Designing a minibinder for a Veillonella YcxB-like protein

The target is a YcxB-like protein domain-containing protein from unclassified Veillonella.

Target sequence: MKREELENMFPCGTIQEELHNSSVMIWGFQLVYAAIAAWGLYRGVLLYRELGHSFNMWMLLLMVVSAYALLRMYQQDDVEVYIATEGLILKRTPILVKERIERFFAPDLYLTFVHYQGIMGFGEDWKTLYVQTETGGIYIVPISLQFLSHRDKMKVLEALNRYKNT

Starting binder: GPSHHSPNGKVTKEDLDNIDLPGFDYAKYAPDFAKTIAEAKKEHGDDYLKIFEIFFDKFRGIAPHLSENVWAYVFANVVLRMQ

Folding the sequences together gives this model.
């Protein structure tokens, strides 16, 4: 989703920076999915040749597995956090299986905005964000910041220090 | 220590001040964490990566079973409390 669309959707002000998962994590997951896709294609071709150029259900399964792996490889370089002037735009981690399937096909539906003034703390190894409402209640936002580099984690803290007190 | 999710399921401000880590008493060391971070900020300003390295190197030994990622979120919460 483009910055302009996000700035219209959320009262975030101006997006300053986009943070991705660490290069090691992206490369690692991309390599795994590339290997799965390559294996599926290789086995599919071998099976096609062994069966006399006929098609069967096992080759369909290998094609589906390979297609899924290619899609997952393409999705690994998504933005995890948008640092904006009024707050953070980040992806809520789904709890239900139905939500996990939905996020896979429509990941932008799980973007959420949190004002800096409402951010109270991080919990559970960067998987939890504690957010205060205007009424004073504190609620939990499940997030997935654990795969950011330490440099990018510190950029989030820098943004909080810069913007929360203005 | 035990999880302090309140009986009514609400998260309180006290729950945020009590970081529950295995084999580690956060409250015992929290003043030392804050002091070290404040001293490092005087020298390094807003270079939080460098300040975290100083913090991690100084304190990793008190709970060596905790990962650098866990220490990073401890650091984050101390910084937020110092504001």
């Amino acid at each position: 989703m483009k910055r302009e669309e996000l700035e219209n959707m959320f009262p975030c002000g101006t997006i300053q920076e986009e943070l991705h998962n660490s290069s090691v994590m992206i490369w690692g997951f991309q390599l795994v999915y590339a290997a799965i896709a390559a294996w599926g294609l290789y086995r599919g071709v071998l099976l096609y040749r062994e069966l006399g150029h006929s098609f069967n259900m096992w080759m369909l399964l290998l094609m589906v597995v390979s297609a899924y792996a290619l899609l997952r490889m393409y999705q690994q370089d998504d933005v995890e956090v948008y640092i904006a002037t009024e707050g953070l735009i980040l992806k809520r981690t789904p709890i239900l299986v139905k939500e996990r399937i939905e996020r896979f096909f429509a990941p932008d539906l799980y973007l959420t905005f949190v004002h800096y003034q409402g951010i109270m703390g991080f919990g559970e190894d960067w998987k939890t964000l504690y957010v205060q409402t205007e009424t004073g209640g504190i609620y939990i936002v499940p997030i997935s910041l654990q795969f950011l580099s330490h440099r990018d984690k510190m950029k989030v803290l820098e943004a909080l220090n810069r913007y929360k007190n203005t | 220590g035990p999880s302090h999710h309140s009986p009514n399921g609400k998260v309180t401000k006290e729950d945020l001040d009590n970081i529950d880590l295995p084999g580690f008493d956060y409250a015992k060391y929290a003043p030392d964490f804050a002091k070290t971070i404040a001293e490092a900020k005087k020298e390094h300003g807003d270079d939080y990566l460098k300040i975290f390295e100083i913090f991690f190197d100084k304190f990793r030994g008190i709970a060596p079973h905790l990962s650098e990622n866990v220490w990073a979120y401890v650091f984050a919460n101390v910084v937020l409390r110092m504001q």

All structures and binding effects described here are computed predictions, not measurements.

1. Would I regret ordering the binder with Y48S+L49W+N77W? Probably; predicted binding gets far worse. In the starting binder, Y48 and L49 in helix 3 cover the target helix around M154, while N77 in helix 4 hydrogen-bonds to the backbone of target F122. The variant has no reliable docked structure, perhaps because it removes one large ring and crowds in two others.

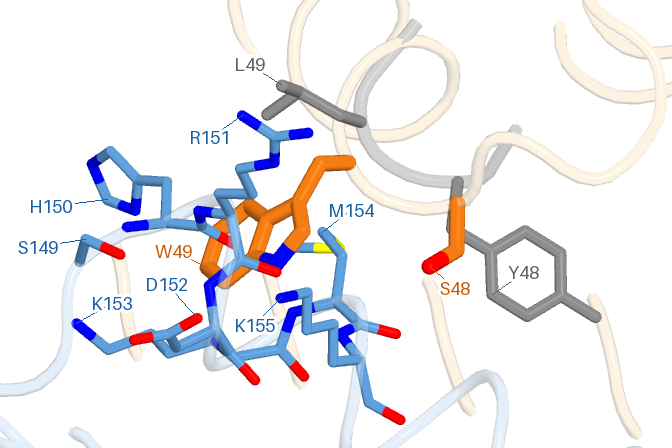
Y48S+L49W overlaid on the earlier pose near target H150, R151 and M154, with old side chains gray, new ones orange and target residues blue. Dashes in these pictures mark polar contacts in a single prediction; the description keeps to bonds found in a majority of the models.

2. Is K13I+N69Y+Y73N worth making? Probably not; binding is predicted to fall sharply. Binder K13 only grazes the target, but N69 hydrogen-bonds to target D125, W126 and K153, and Y73 lies against that same W126 loop. Exchanging the small amide and the large ring may spoil both fits, and no dependable pose emerges.

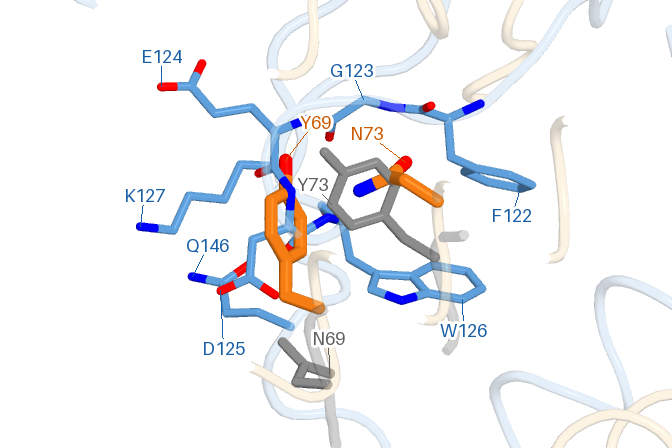
N69Y+Y73N overlaid on the earlier pose near target D125, W126 and Q146.

3. Is the interaction likely to be reinforced by L49F+A72P? No, it is likely to be badly undermined. Binder L49 rests on target H150, R151 and M154, and A72 on target W126. The variant's placement is uncertain. Proline could disrupt helix 4, though the bulkier F49 may also contribute.

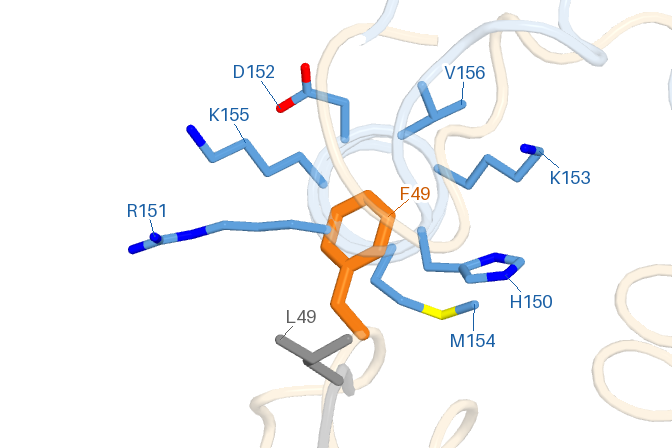
L49F overlaid on the earlier pose near target H150, R151 and M154.

4. Suppose someone swapped in V70I+N77H. Would that be an upgrade? No, a large predicted downgrade. Both sit in the binder's helix 4, where V70 brushes target D125 and N77 bonds to the backbone of target F122. With no trustworthy pose for the variant, the contacts cannot say which change is responsible.

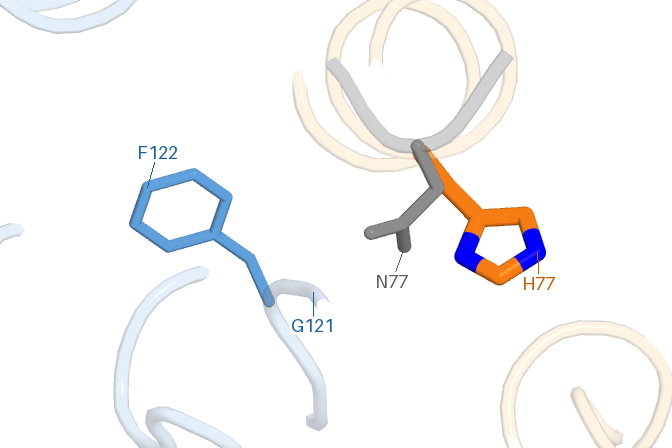
N77H overlaid on the earlier pose beside target G121 and F122.

5. Might I19V+V70D+A72T make this a weaker binder? Not weaker; it is predicted to be far stronger. Where binder A72 touched only target W126, T72 hydrogen-bonds to it and also reaches target H150 and M154. Threonine's hydroxyl and methyl suit this partly polar, partly greasy spot and plausibly explain the gain, although no change is tested alone. Binder position 19 makes no lasting contact either way, D70 brings a like charge near target D125, and N69 loses its backbone bond to target W126. All three changes enter the working design.

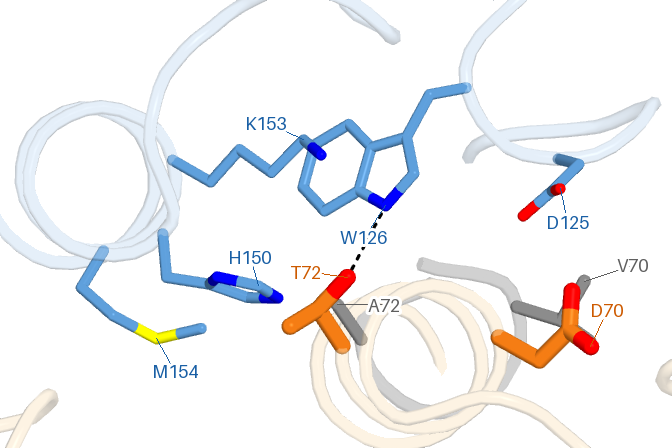
A72T and V70D among target D125, W126, H150, K153 and M154.

6. Is the G1S+F56L variant a stronger binder than the working design? No, it is predicted to be about equivalent. Neither position holds the target before or after. Elsewhere, binder L21 and Y73 pick up target E124 and R81 bonds to the backbone of target M120, while Y73 leaves target W126 and A76 leaves target F122. These shifts may cancel, and neither change is kept.

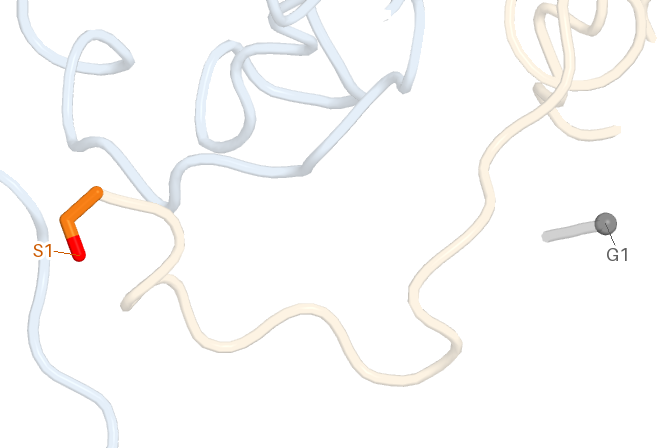
G1S, with the old binder overlaid on the new pose and no target residue close enough to draw.

7. Is F75M+Q83A an order I would regret? Probably; modelled binding drops steeply. Binder F75 in helix 4 presses on target M154 and L157, whereas the terminal Q83 only skims the surface. No convincing complex forms, possibly because flexible methionine fills that hydrophobic patch less well than a rigid ring.

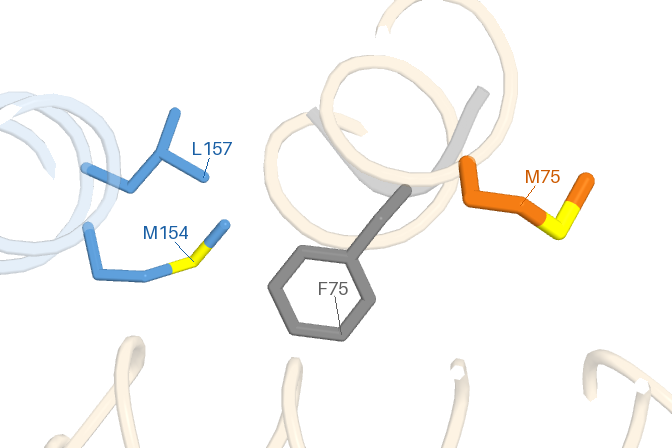
F75M overlaid on the earlier pose beside target M154 and L157.

8. What about K41H+Y48L: worth it? Probably not; a large loss of binding is predicted. Binder K41 in helix 2 hardly meets the target, but Y48 spans target M154, L157, E158 and N161 and hydrogen-bonds with the last two. Leucine offers neither the ring's breadth nor its hydroxyl, which may be why the variant cannot be placed reliably.

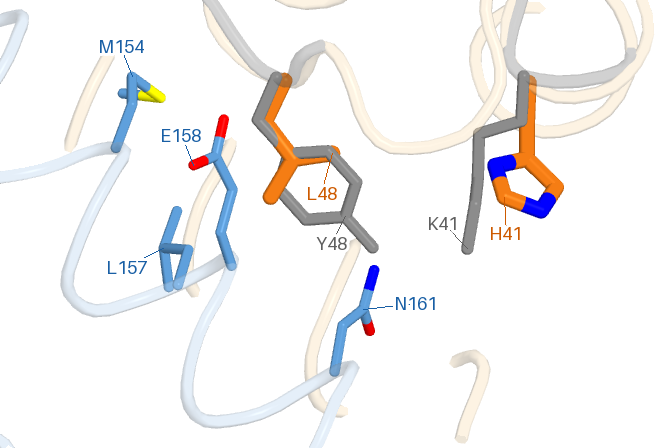
Y48L and K41H with target M154, L157, E158 and N161.

9. Is D46T+L80F likely to reinforce the interaction? No, it likely leaves it much as it is. Binder F80 reaches target I119, M120 and K164, which leucine did not, but gives up target F122, as does A76. The binder also loses hydrogen bonds from loop position 46 to target N161 and from N77 to target F122. The wider packing seems only to offset the losses, and the working design stays.

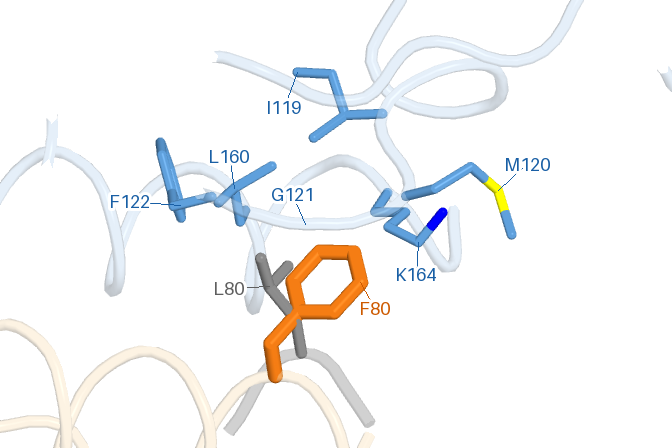
L80F beside target I119, M120, G121, F122, L160 and K164.

10. Suppose F56L+N77H went in. Would binding be upgraded? Yes, an upgrade is predicted. Neither new side chain holds the target, and H77 gives up asparagine's bond to target F122, so local contacts do not explain it. The benefit may be indirect: binder G1, D20 and L21 now engage target E124, and D70 no longer sits close to target D125, though A76 and L80 each lose a contact. F56L brought no gain in variant 6 and N77H fared badly in variant 4, so context appears to matter. Both join the working design.

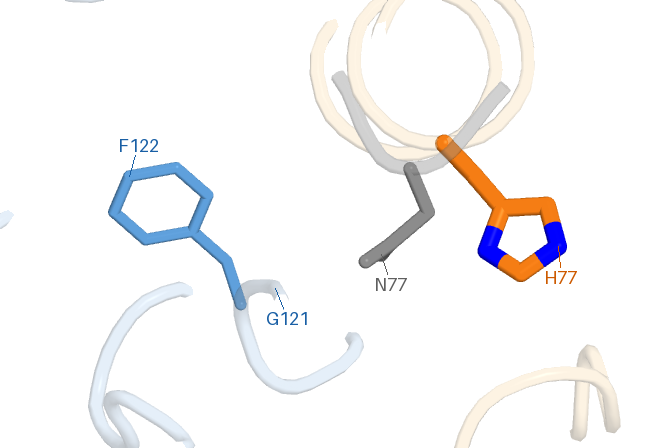
N77H near target G121 and F122.

11. Could you tell me whether V19I+T72A weakens the binder? Yes, it is predicted to be weaker. Binder position 19 grazes target E124 with either side chain. A72 still touches target W126 but lacks threonine's hydrogen bond and its reach to target H150, K153 and M154. This supports T72 as a contributor to the earlier gain, and the reversal is dropped.

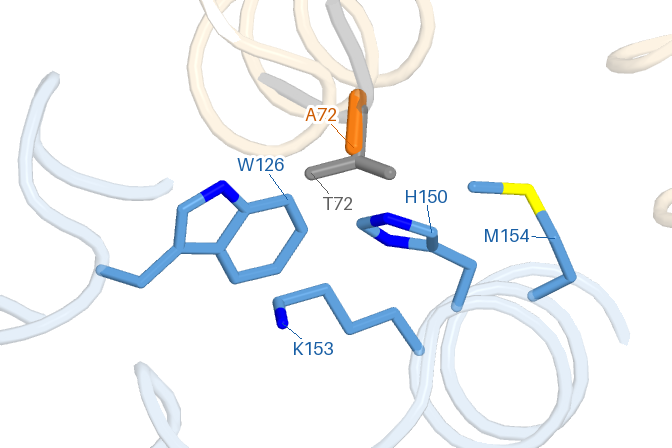
T72A beside target W126, H150, K153 and M154.

12. Does Y48E+A76H+Q83N bind more strongly than the working design? No, far more weakly by prediction, with no settled pose. Glutamate replaces the binder's broad Y48 ring with a negative charge near target E158. Histidine may also crowd target W126 and L157, where the small A76 fits. Binder Q83 has little contact to lose.

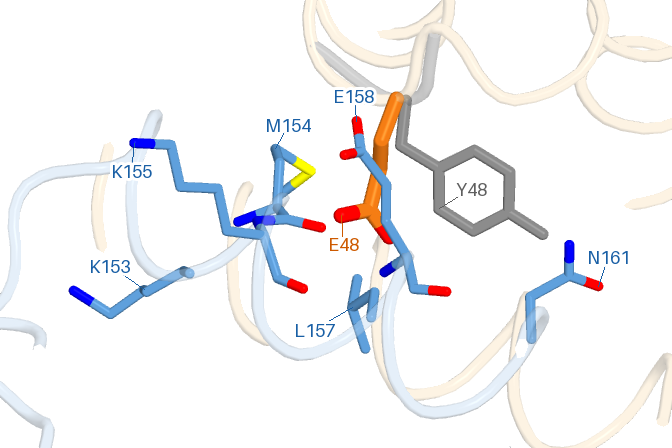
Y48E overlaid on the earlier pose near target M154, L157, E158 and N161.

13. Would ordering G1Q+L49N+E68K be cause for regret? Probably; expected binding is much worse. Binder G1 bonds through its backbone to target E124, L49 packs against target R151 and M154, and E68 hydrogen-bonds to target H150. The variant docks unreliably, perhaps because it makes a hydrophobic contact polar and reverses a charge beside a basic stretch of the target.

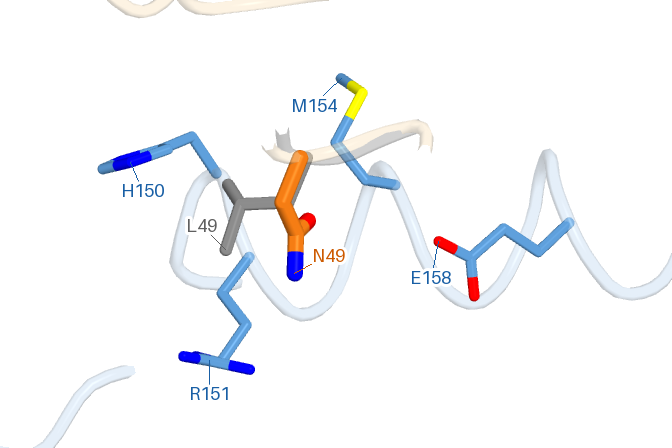
L49N overlaid on the earlier pose near target H150, R151, M154 and E158.

14. Is it worth trying F52I+T72S? Probably not; binding is predicted to decline heavily. Binder F52 in helix 3 and T72 both lean on target H150 and M154. Serine keeps a hydroxyl but drops the methyl, and isoleucine drops the ring. Thinning the same patch from two sides could explain the lack of a credible pose.

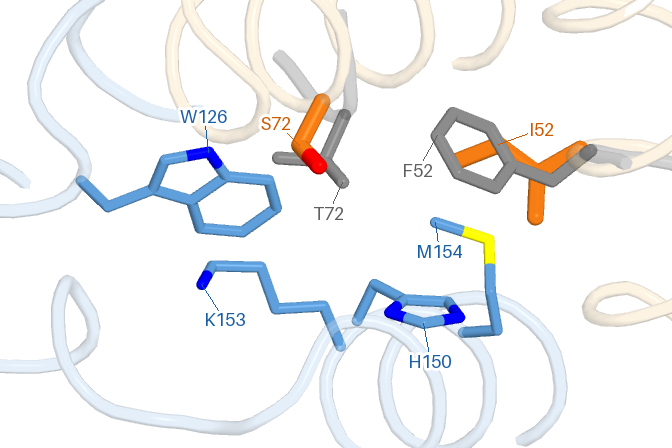
T72S and F52I overlaid on the earlier pose near target W126, H150, K153 and M154.

15. Should G9M+L16P+L49Q reinforce the interaction? No, it is expected to undermine it severely, leaving the binding mode unresolved. Binder G9 has no regular contact, but L16 covers target M120, Y130 and I138, and proline may distort helix 1 there. Glutamine also puts a polar group where L49 meets target M154.

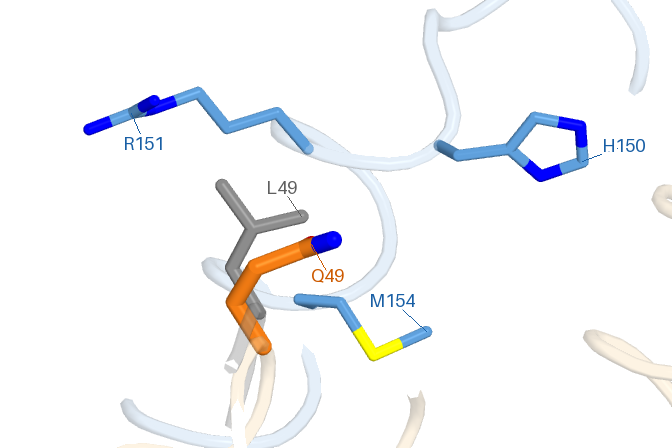
L49Q beside target H150, R151 and M154.

16. Suppose the binder carried D20Q+F75V+L80F. An upgrade? No, a steep computed downgrade, without a reliable pose. Binder D20 bonds to target E124 through its backbone, which glutamine could also do, and L80F, over target F122, was tolerated in variant 9. Suspicion therefore falls on V75, probably too short to cover target M154 and L157.

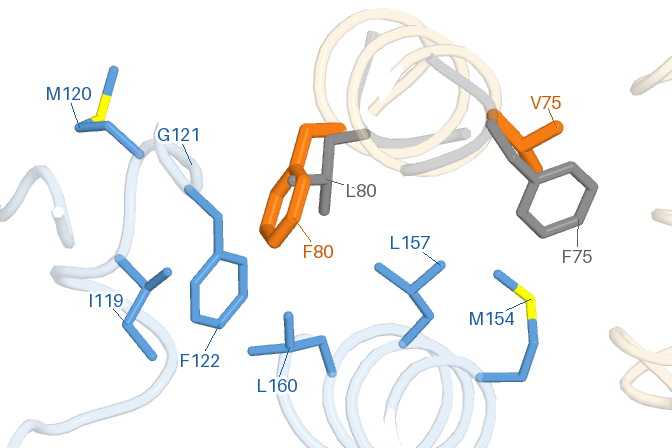
L80F and F75V with target M120, F122, M154, L157 and L160.

17. I was wondering: does L16I+L21P+E68D make a weaker binder? Yes, a far weaker one is predicted. Binder I16 keeps target Y130 and I138 but misses M120, and the shorter D68 loses the hydrogen bond to target H150. As the pose shifts, binder G1, D20 and position 21 all release target E124, with only P22 taking it up, and F52 leaves target H150. Even conservative swaps seem costly where reach matters.

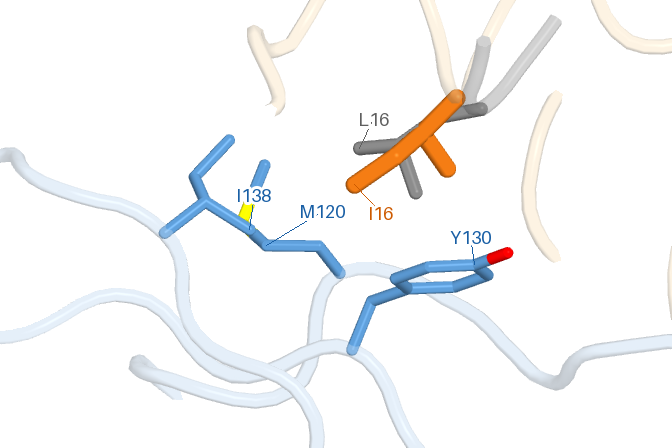
L16I beside target M120, Y130 and I138.

18. Is Y48L+N69D+Y73N stronger than the working design? No, it is predicted to be far weaker. It removes the binder's Y48 ring from the target's M154 helix and its Y73 ring from target F122, G123, E124 and W126. It also makes N69, which bonds to target W126, Q146 and K153, acidic near target D125. Any of these could account for the absence of a well-defined complex.

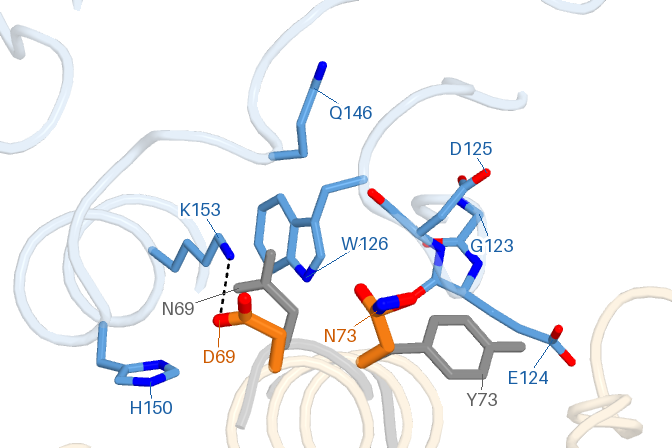
Y73N and N69D with target G123, E124, D125, W126, Q146, H150 and K153.

The best design overall is variant 10, carrying I19V+F56L+V70D+A72T+N77H. It has a confidently modelled interface and is predicted to bind far better than the start.

Final binder: GPSHHSPNGKVTKEDLDNVDLPGFDYAKYAPDFAKTIAEAKKEHGDDYLKIFEIFLDKFRGIAPHLSENDWTYVFAHVVLRMQ

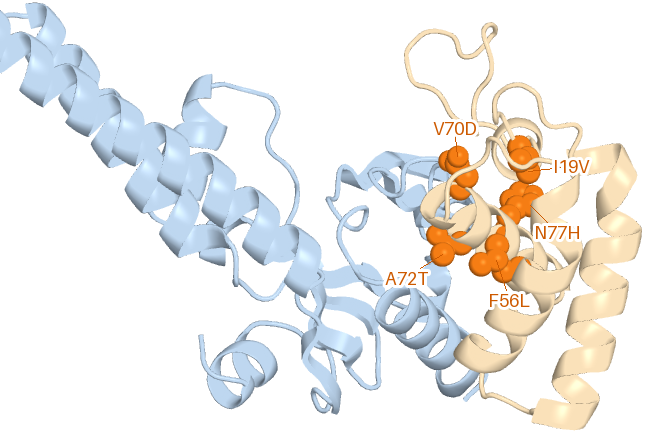
The final complex, with the target pale blue, the binder pale orange and side chains that differ from the start as orange spheres.

What does this target want from a binder? The predictions favor hydrophobic cover of the target helix around M154 and L157, supplied by aromatic Y48, F52 and F75 and by leucine at 49. Around target W126 and H150, they favor threonine at 72, hydrogen bonding from N69 and E68, a ring at 73 and a small residue at 76. Binder V11 and L16 cover the target's Y130 and I138 patch, L80 rests on target F122, and binder loops engage target E124.

Since changes always come in groups, the warnings are inferences. The predictions argue against shrinking the interface aromatics, putting polar or bulkier residues at 49, trimming T72, shortening or reversing the charge of E68, and placing proline in the contacting helices.